# A minibinder for the cupin domain of 1-hydroxy-2-naphthoate 1,2-dioxygenase

The target is the cupin type-2 domain of 1-hydroxy-2-naphthoate 1,2-dioxygenase from Nocardioides sp.

Target sequence: VQRLAPGFDGKSHRRSSSAITYVISGSGTMVTEDETITFNRGDVISLPNWTNFRWTNDSEIEPVLLF

Starting minibinder sequence: SSPAQEALIERVYPQAALLVSLMAIEEGAITVAREKPDKIDLEIFGKKGNRAVITIPFGERVRVEVEFAPGVSDSFRRFVFRVKRRVEEIVAAN

A model of the two together, with the target as the first chain:
């Protein structure tokens, strides 16, 4: 489980492995080279390997929980 | 919510989300599966502006619909139709 604090704006990084992530709670964005993609509670996000991305949480009060 | 809607959410959504994820990873695409009040959305983000949404609206008649962004490549279009067919199989089986 990963927690993004209110106002979180992570560093971009590039993973060698693919990932499938479930949004347990909260809303935010995933910023890639080509897209800014919003996510909400209940969303399932998949990322292929070698994708540059970062997570953001623009909420001033609500954390984001990812699985 | 209706029994049909509950079946879509409980049985179809997890299988479709997993299927789309695995197929998209192999193609190098990002996906977001979303449960919305009125539908299941399976968004696919390829490279160079190639985008599509596969949708299963809630209602009496279950249909699998697809919408493409403007100007998508032929190869992306073919890929998305492969995914749509697999989603249709999941719907039919449930």
């Amino acid at each position: 489980v990963q927690r993004l604090a209110p106002g979180f704006d992570g560093k971009s990084h590039r993973r060698s492995s693919s990932a499938i992530t479930y949004v347990i709670s909260g809303s935010g964005t995933m910023v890639t080279e080509d897209e800014t993609i919003t996510f909400n509670r209940g969303d399932v996000i998949s990322l292929p390997n070698w994708t540059n991305f970062r997570w953001t949480n623009d909420s001033e009060i609500e954390p984001v929980l990812l699985f | 919510s209706s029994p049909a809607q509950e079946a879509l959410i409980e049985r179809v959504y997890p299988q479709a989300a997993l299927l789309v994820s695995l197929m998209a990873i192999e193609e190098g695409a990002i996906t977001v599966a979303r449960e919305k009040p009125d539908k299941i959305d399976l968004e696919i983000f390829g490279k160079k502006g190639n985008r599509a949404v596969i949708t299963i609206p809630f209602g009496e008649r279950v249909r699998v619909e697809v919408e493409f962004a403007p100007g998508v490549s032929d190869s992306f279009r073919r890929f998305v139709f492969r995914v749509k067919r697999r989603v249709e199989e999941i719907v039919a089986a449930n």

All structures and binding outcomes described here are computed predictions, and none is an experimental measurement.

## 1. Ser21 to Leu

Ser21, in the binder's first helix, rests against target Ile20. Its mutation to Leu is predicted to destabilize the complex, so the starting design remains the baseline. Leu21 reaches target Ile20 and Ser46, but along the same helix Tyr13, Ala17 and Ile25 lose their respective contacts with target Gly42, Val44 and Ile20. The larger side chain probably props the helix away from the surface.

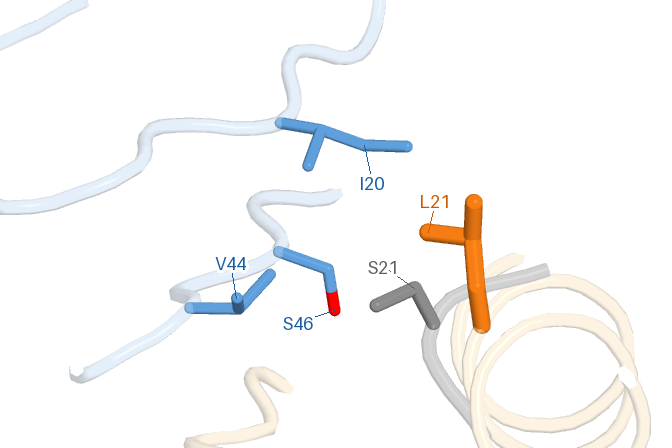
Ser21 to Leu beside target Ile20, Val44 and Ser46, with the old side chain gray, the new one orange and target residues blue. Throughout, dashed lines are the polar contacts of just the one model drawn; the description keeps to bonds found in a majority of the models.

## 2. Lys36 to Gly

Lys36, in the binder's first strand, has no persistent contact with the target. With Gly here, predicted affinity is essentially unchanged, and the mutation is not kept. Gly36 also lacks a partner, which may explain the indifference, although binder Tyr13, Ala17 and Ile30 all give up contacts.

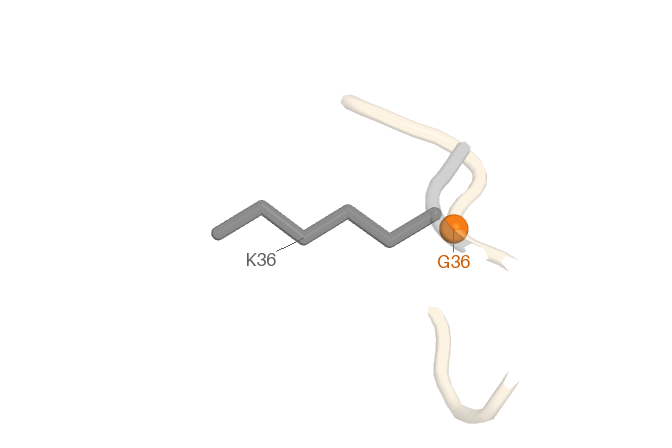
Lys36 to Gly, with no target residue near enough to show.

## 3. Ala29 to Asp, Thr31 to Ser, Phe45 to Tyr

Binder Ala29 sits in a loop and grazes target Ser46 and Pro48. Thr31, in the first strand, hydrogen-bonds to target Ser46 through backbone and side chain, and Phe45, in the second, lies against target Glu35 and Ile37. The variant scores far below the baseline and is dropped.

The binder can no longer be placed reliably, so new contacts cannot be read. A charge at position 29 could be costly to shield from water, but this step separates none of the mutations.

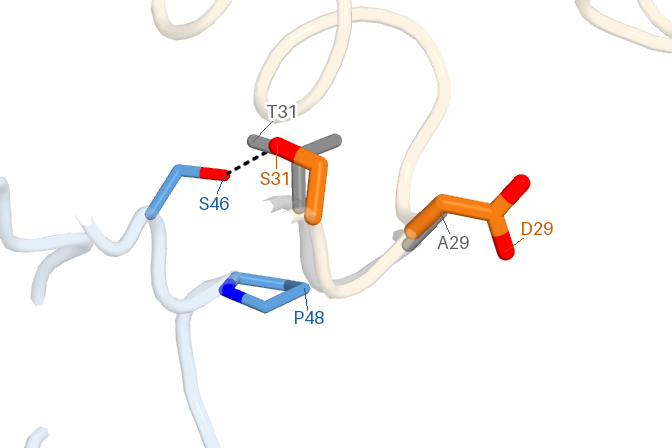
Thr31 to Ser and Ala29 to Asp, with target Ser46 and Pro48.

## 4. Ala29 to Leu, Ile30 to Leu, Lys48 to His

In the binder's loops, Ala29 lightly touches target Ser46 and Pro48, and Lys48 just reaches target Asp34. Ile30, in the first strand, packs against target Thr32 and Leu47. Together the mutations are predicted to stabilize the complex, and all three enter the baseline.

The Leu29 backbone hydrogen-bonds to target Ser46, Leu30 turns to target Met30 and Ile37, and His48 has no lasting partner. Binder Leu22 and Val32 gain packing against target Ile20 and Ile37, respectively, while Ile25 leaves target Pro48. Added nonpolar contact and the new hydrogen bond may account for the gain, which cannot be assigned to one mutation.

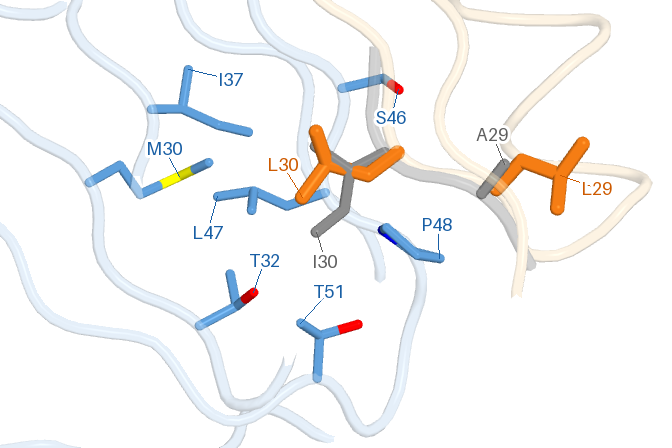
Ile30 to Leu and Ala29 to Leu among target Met30, Thr32, Ile37, Ser46, Leu47 and Pro48.

## 5. Tyr13 to His, Gly28 to Tyr, Arg34 to His

Tyr13, in the binder's first helix, hydrogen-bonds to the backbone of target Gly42, and loop residue Gly28 skims target Pro48. Arg34, in the first strand, hydrogen-bonds to the backbone of target Thr38 and lies against target Asp43 in a salt bridge. Predicted affinity is far lower after this step, and the baseline stands.

No dependable binding arrangement emerges. His is shorter than Arg and mostly neutral, so loss of the salt bridge is a plausible cause, though either other mutation could contribute.

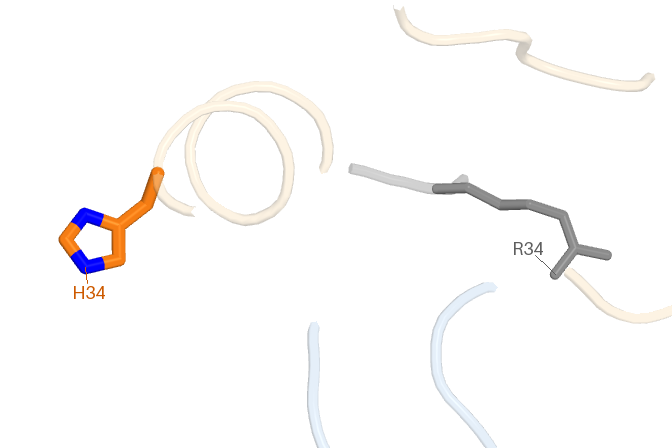
Arg34 to His, with the old binder overlaid on the new pose and no target residue close enough to draw.

## 6. Tyr13 to Arg, Ser21 to Thr, Ile25 to Phe

All three positions lie in the binder's first helix. Tyr13 bonds to the target's Gly42 backbone, Ser21 meets its Ile20, and Ile25 covers its Ser18, Ile20 and Ser46. The combination scores below the baseline and is set aside.

Phe25 adds target Pro48, but Arg13 finds no steady partner and Thr21 only brushes target Ile20 and Ser46. Binder Leu30 and Glu35 gain contacts, while Ala17, Leu22 and Leu29 lose theirs. The helix seems to sit less well, with no single mutation clearly responsible.

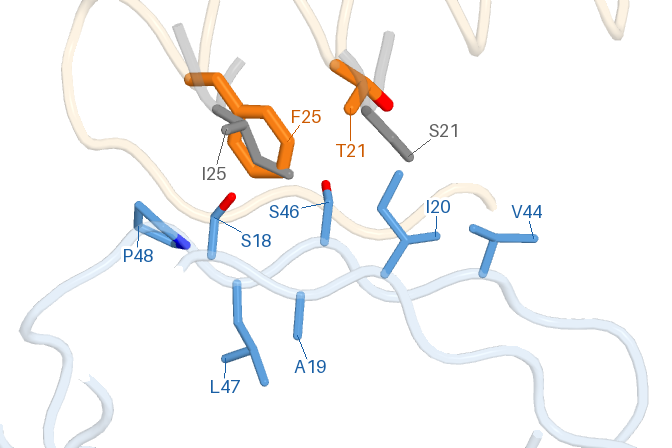
Ile25 to Phe and Ser21 to Thr near target Ser18, Ile20, Val44, Ser46 and Pro48.

## 7. Leu30 to Thr, Thr31 to Ser, Phe45 to Tyr

On the binder's strands, Leu30 contacts target Met30 and Ile37, Thr31 hydrogen-bonds to target Ser46, and Phe45 covers target Glu35 and Ile37. This variant scores slightly above the baseline and replaces it.

Ser31 and Tyr45 preserve their predecessors' contacts, whereas Thr30 touches the target only lightly. The contacts that binder Leu22, Leu29 and Val32 gain in step 4 disappear, so the contacts do not explain the improvement. Because Ser31 and Tyr45 are tolerated here, Asp29 becomes the likeliest cause of the result in step 3, although the surrounding sequence differs.

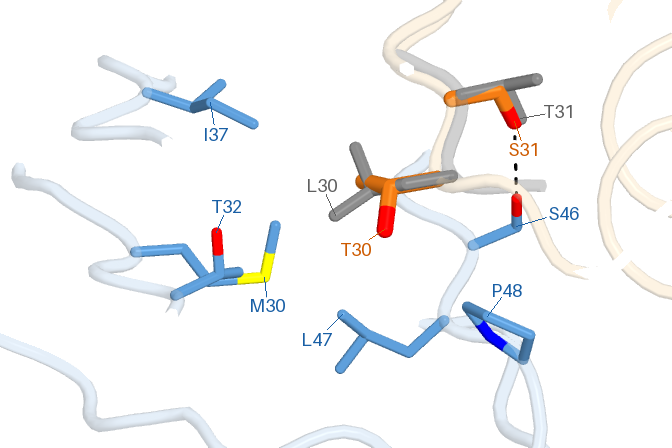
Leu30 to Thr and Thr31 to Ser, with target Met30, Thr32, Ile37, Ser46, Leu47 and Pro48.

## 8. Lys47 to Asn

Lys47, in the binder's second strand, forms a salt bridge with target Asp34. The Asn variant scores about level with the baseline, and Lys is retained. Asn47 scarcely reaches Asp34, suggesting that this bridge adds little, as is common when water competes for charged groups.

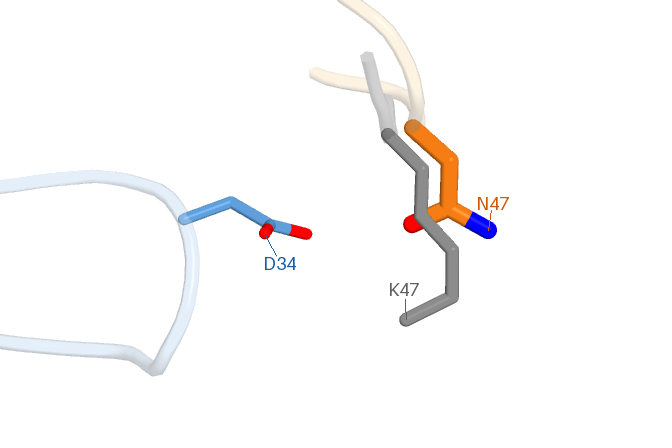
Lys47 to Asn opposite target Asp34.

## 9. Tyr13 to Leu

In the current baseline, binder Tyr13 both hydrogen-bonds to the backbone of target Gly42 and leans on target Val44. Leu lowers the predicted affinity and is not adopted. It makes no steady target contact, and extra packing by binder Ile25, Thr30 and Lys47 does not compensate. The position appears to need the reach and hydroxyl of Tyr, consistent with the variants carrying His or Arg.

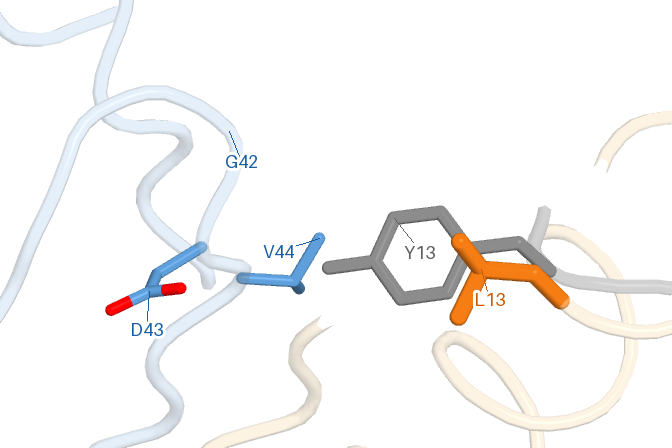
Tyr13 to Leu beside target Gly42, Asp43 and Val44.

## 10. Ser21 to His, Ile25 to Leu, Arg51 to Asn

Binder Ser21 and Ile25 share target Ile20, and Ile25 also touches target Ser18 and Ser46. Arg51, in the third strand, forms a salt bridge with target Glu35. The step is predicted to destabilize the complex, leaving the baseline as it is.

His21 meets target Val44 and hydrogen-bonds to Ser46, Leu25 trades target Ile20 for Leu47 and Pro48, and Asn51 holds Glu35 by a hydrogen bond alone. Binder Tyr13 and Ala17 lose their Gly42 bond and Val44 packing, as in step 1. Bulk at position 21 is again suspect, though the other mutations may also matter.

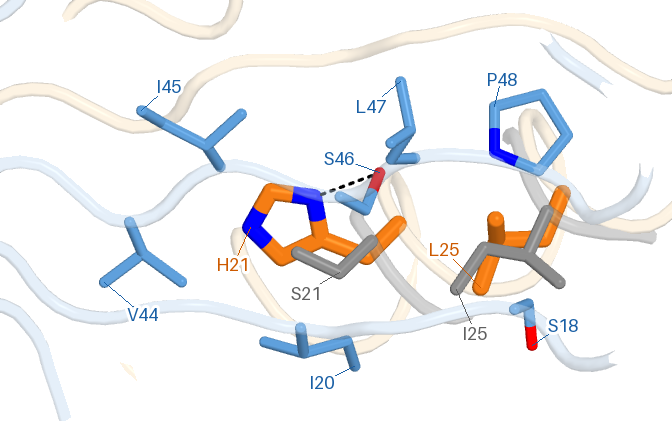
Ile25 to Leu and Ser21 to His against target Ser18, Ile20, Val44, Ser46, Leu47 and Pro48.

## 11. Ser31 to Glu

Binder Ser31 pairs its backbone with that of target Ser46 and makes further hydrogen bonds to the same residue. With Glu, the design scores below the baseline, so Ser stays. The strand pairing survives and binder Ser21 gains a bond to Ser46, but another bond from the position 31 backbone is lost. A long, charged side chain probably fits this compact network less well than Ser or Thr.

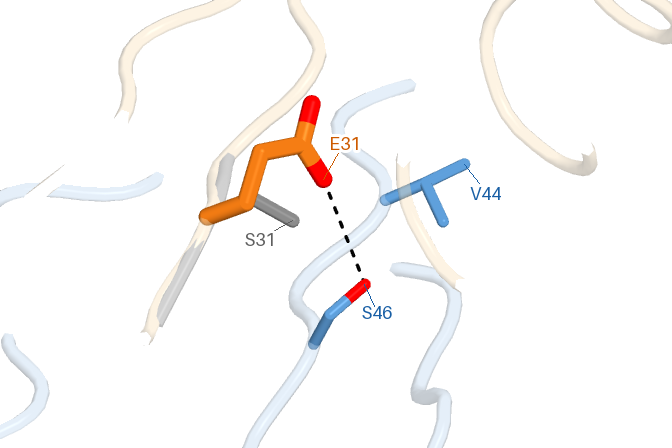
Ser31 to Glu next to target Val44 and Ser46.

## 12. Ser21 to Met

Binder Ser21 still rests on target Ile20. Predicted affinity is lower with Met, which is not carried forward. Met21 contacts target Ile20 and Ser46, and binder Thr30 gains target Leu47, but Ser31 loses a backbone hydrogen bond to Ser46. Even a flexible side chain seems to crowd this site, in keeping with every larger residue tried here.

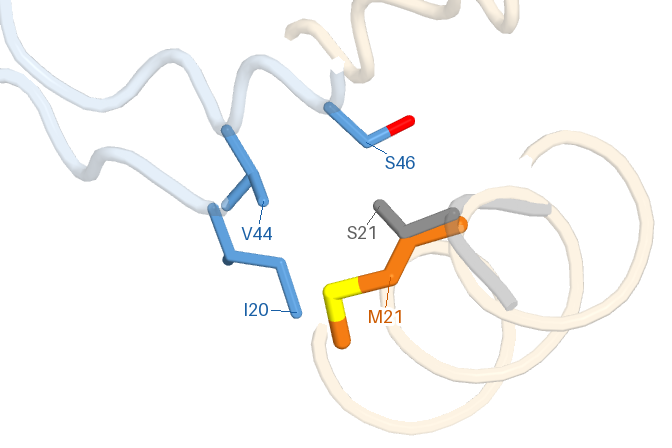
Ser21 to Met, with target Ile20, Val44 and Ser46.

## 13. Tyr45 to Ile

Binder Tyr45 lies across target Glu35 and Ile37. Mutation to Ile is predicted to destabilize the complex severely, and Tyr remains. The binder's position becomes too uncertain to interpret. Since both Phe and Tyr support the interface, a flat ring probably supplies coverage that the shorter, branched Ile cannot.

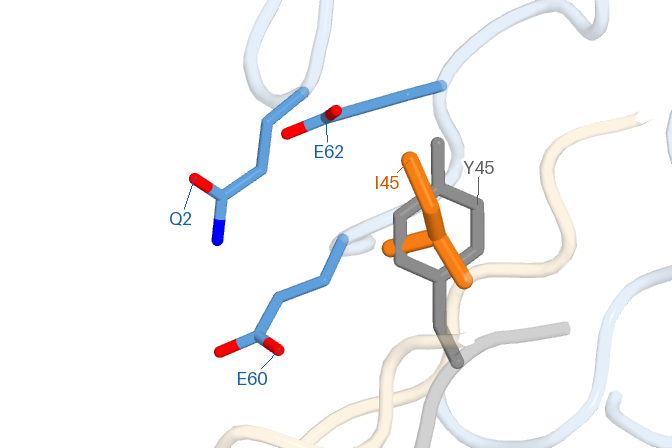
Tyr45 to Ile, with the old binder overlaid on the new pose and target Gln2, Glu60 and Glu62 drawn.

## 14. Thr30 to Ile

Binder Thr30 makes only glancing contact with target Met30, Ile37, Ser46, Leu47 and Pro48. Ile gives slightly higher predicted affinity and joins the baseline. It packs against target Thr32 and Leu47, as in the starting design. A larger, nonpolar side chain likely suits this mostly hydrophobic patch better than one bearing a hydroxyl.

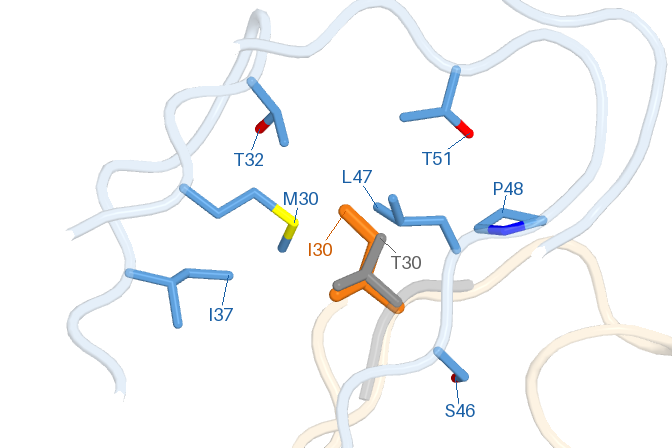
Thr30 to Ile among target Met30, Thr32, Ile37, Ser46, Leu47 and Pro48.

## The resulting design and the target's preferences

The best design overall comes from step 14: SSPAQEALIERVYPQAALLVSLMAIEEGLISVAREKPDKIDLEIYGKHGNRAVITIPFGERVRVEVEFAPGVSDSFRRFVFRVKRRVEEIVAAN

It carries Ala29 to Leu, Thr31 to Ser, Phe45 to Tyr and Lys48 to His. It scores far above the starting design, and its interface is predicted with confidence.

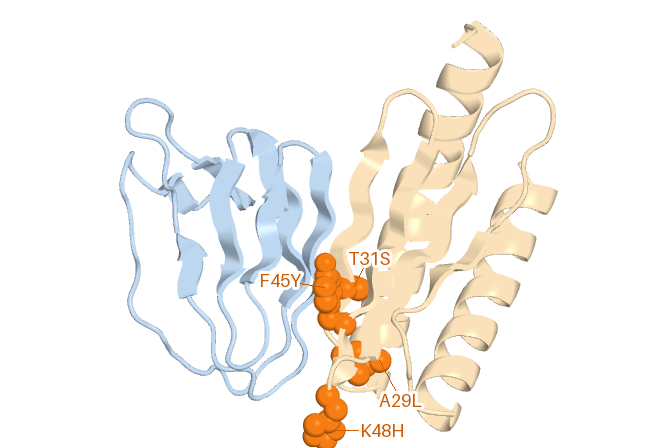
The whole final complex, with the target pale blue, the binder pale orange and side chains that differ from the start as orange spheres.

The predictions favor a binder that extends the target's sheet, pairing the backbones of binder positions 31 and 33 with target Ser46 and Val44. Along that strand they prefer a hydrophobic residue at 30, a small hydroxyl side chain at 31, and Val32 resting on target Asp43 and Ile45. Arg34 appears suited to target Asp43, and Leu to position 29, though neither is tested alone. The next strand needs an aromatic ring at 45 over target Glu35 and Ile37.

On the binder's helix, the predictions favor Tyr13 reaching target Gly42, Ala17 against target Val44, and a small Ser21 alongside Ile25 over target Ile20. They are largely indifferent to the mutations tried at binder Lys36 and Lys47. They disfavor bulk at 21, Glu at 31, removal of Tyr13 or of the ring at 45 and, less certainly, a negative charge at 29.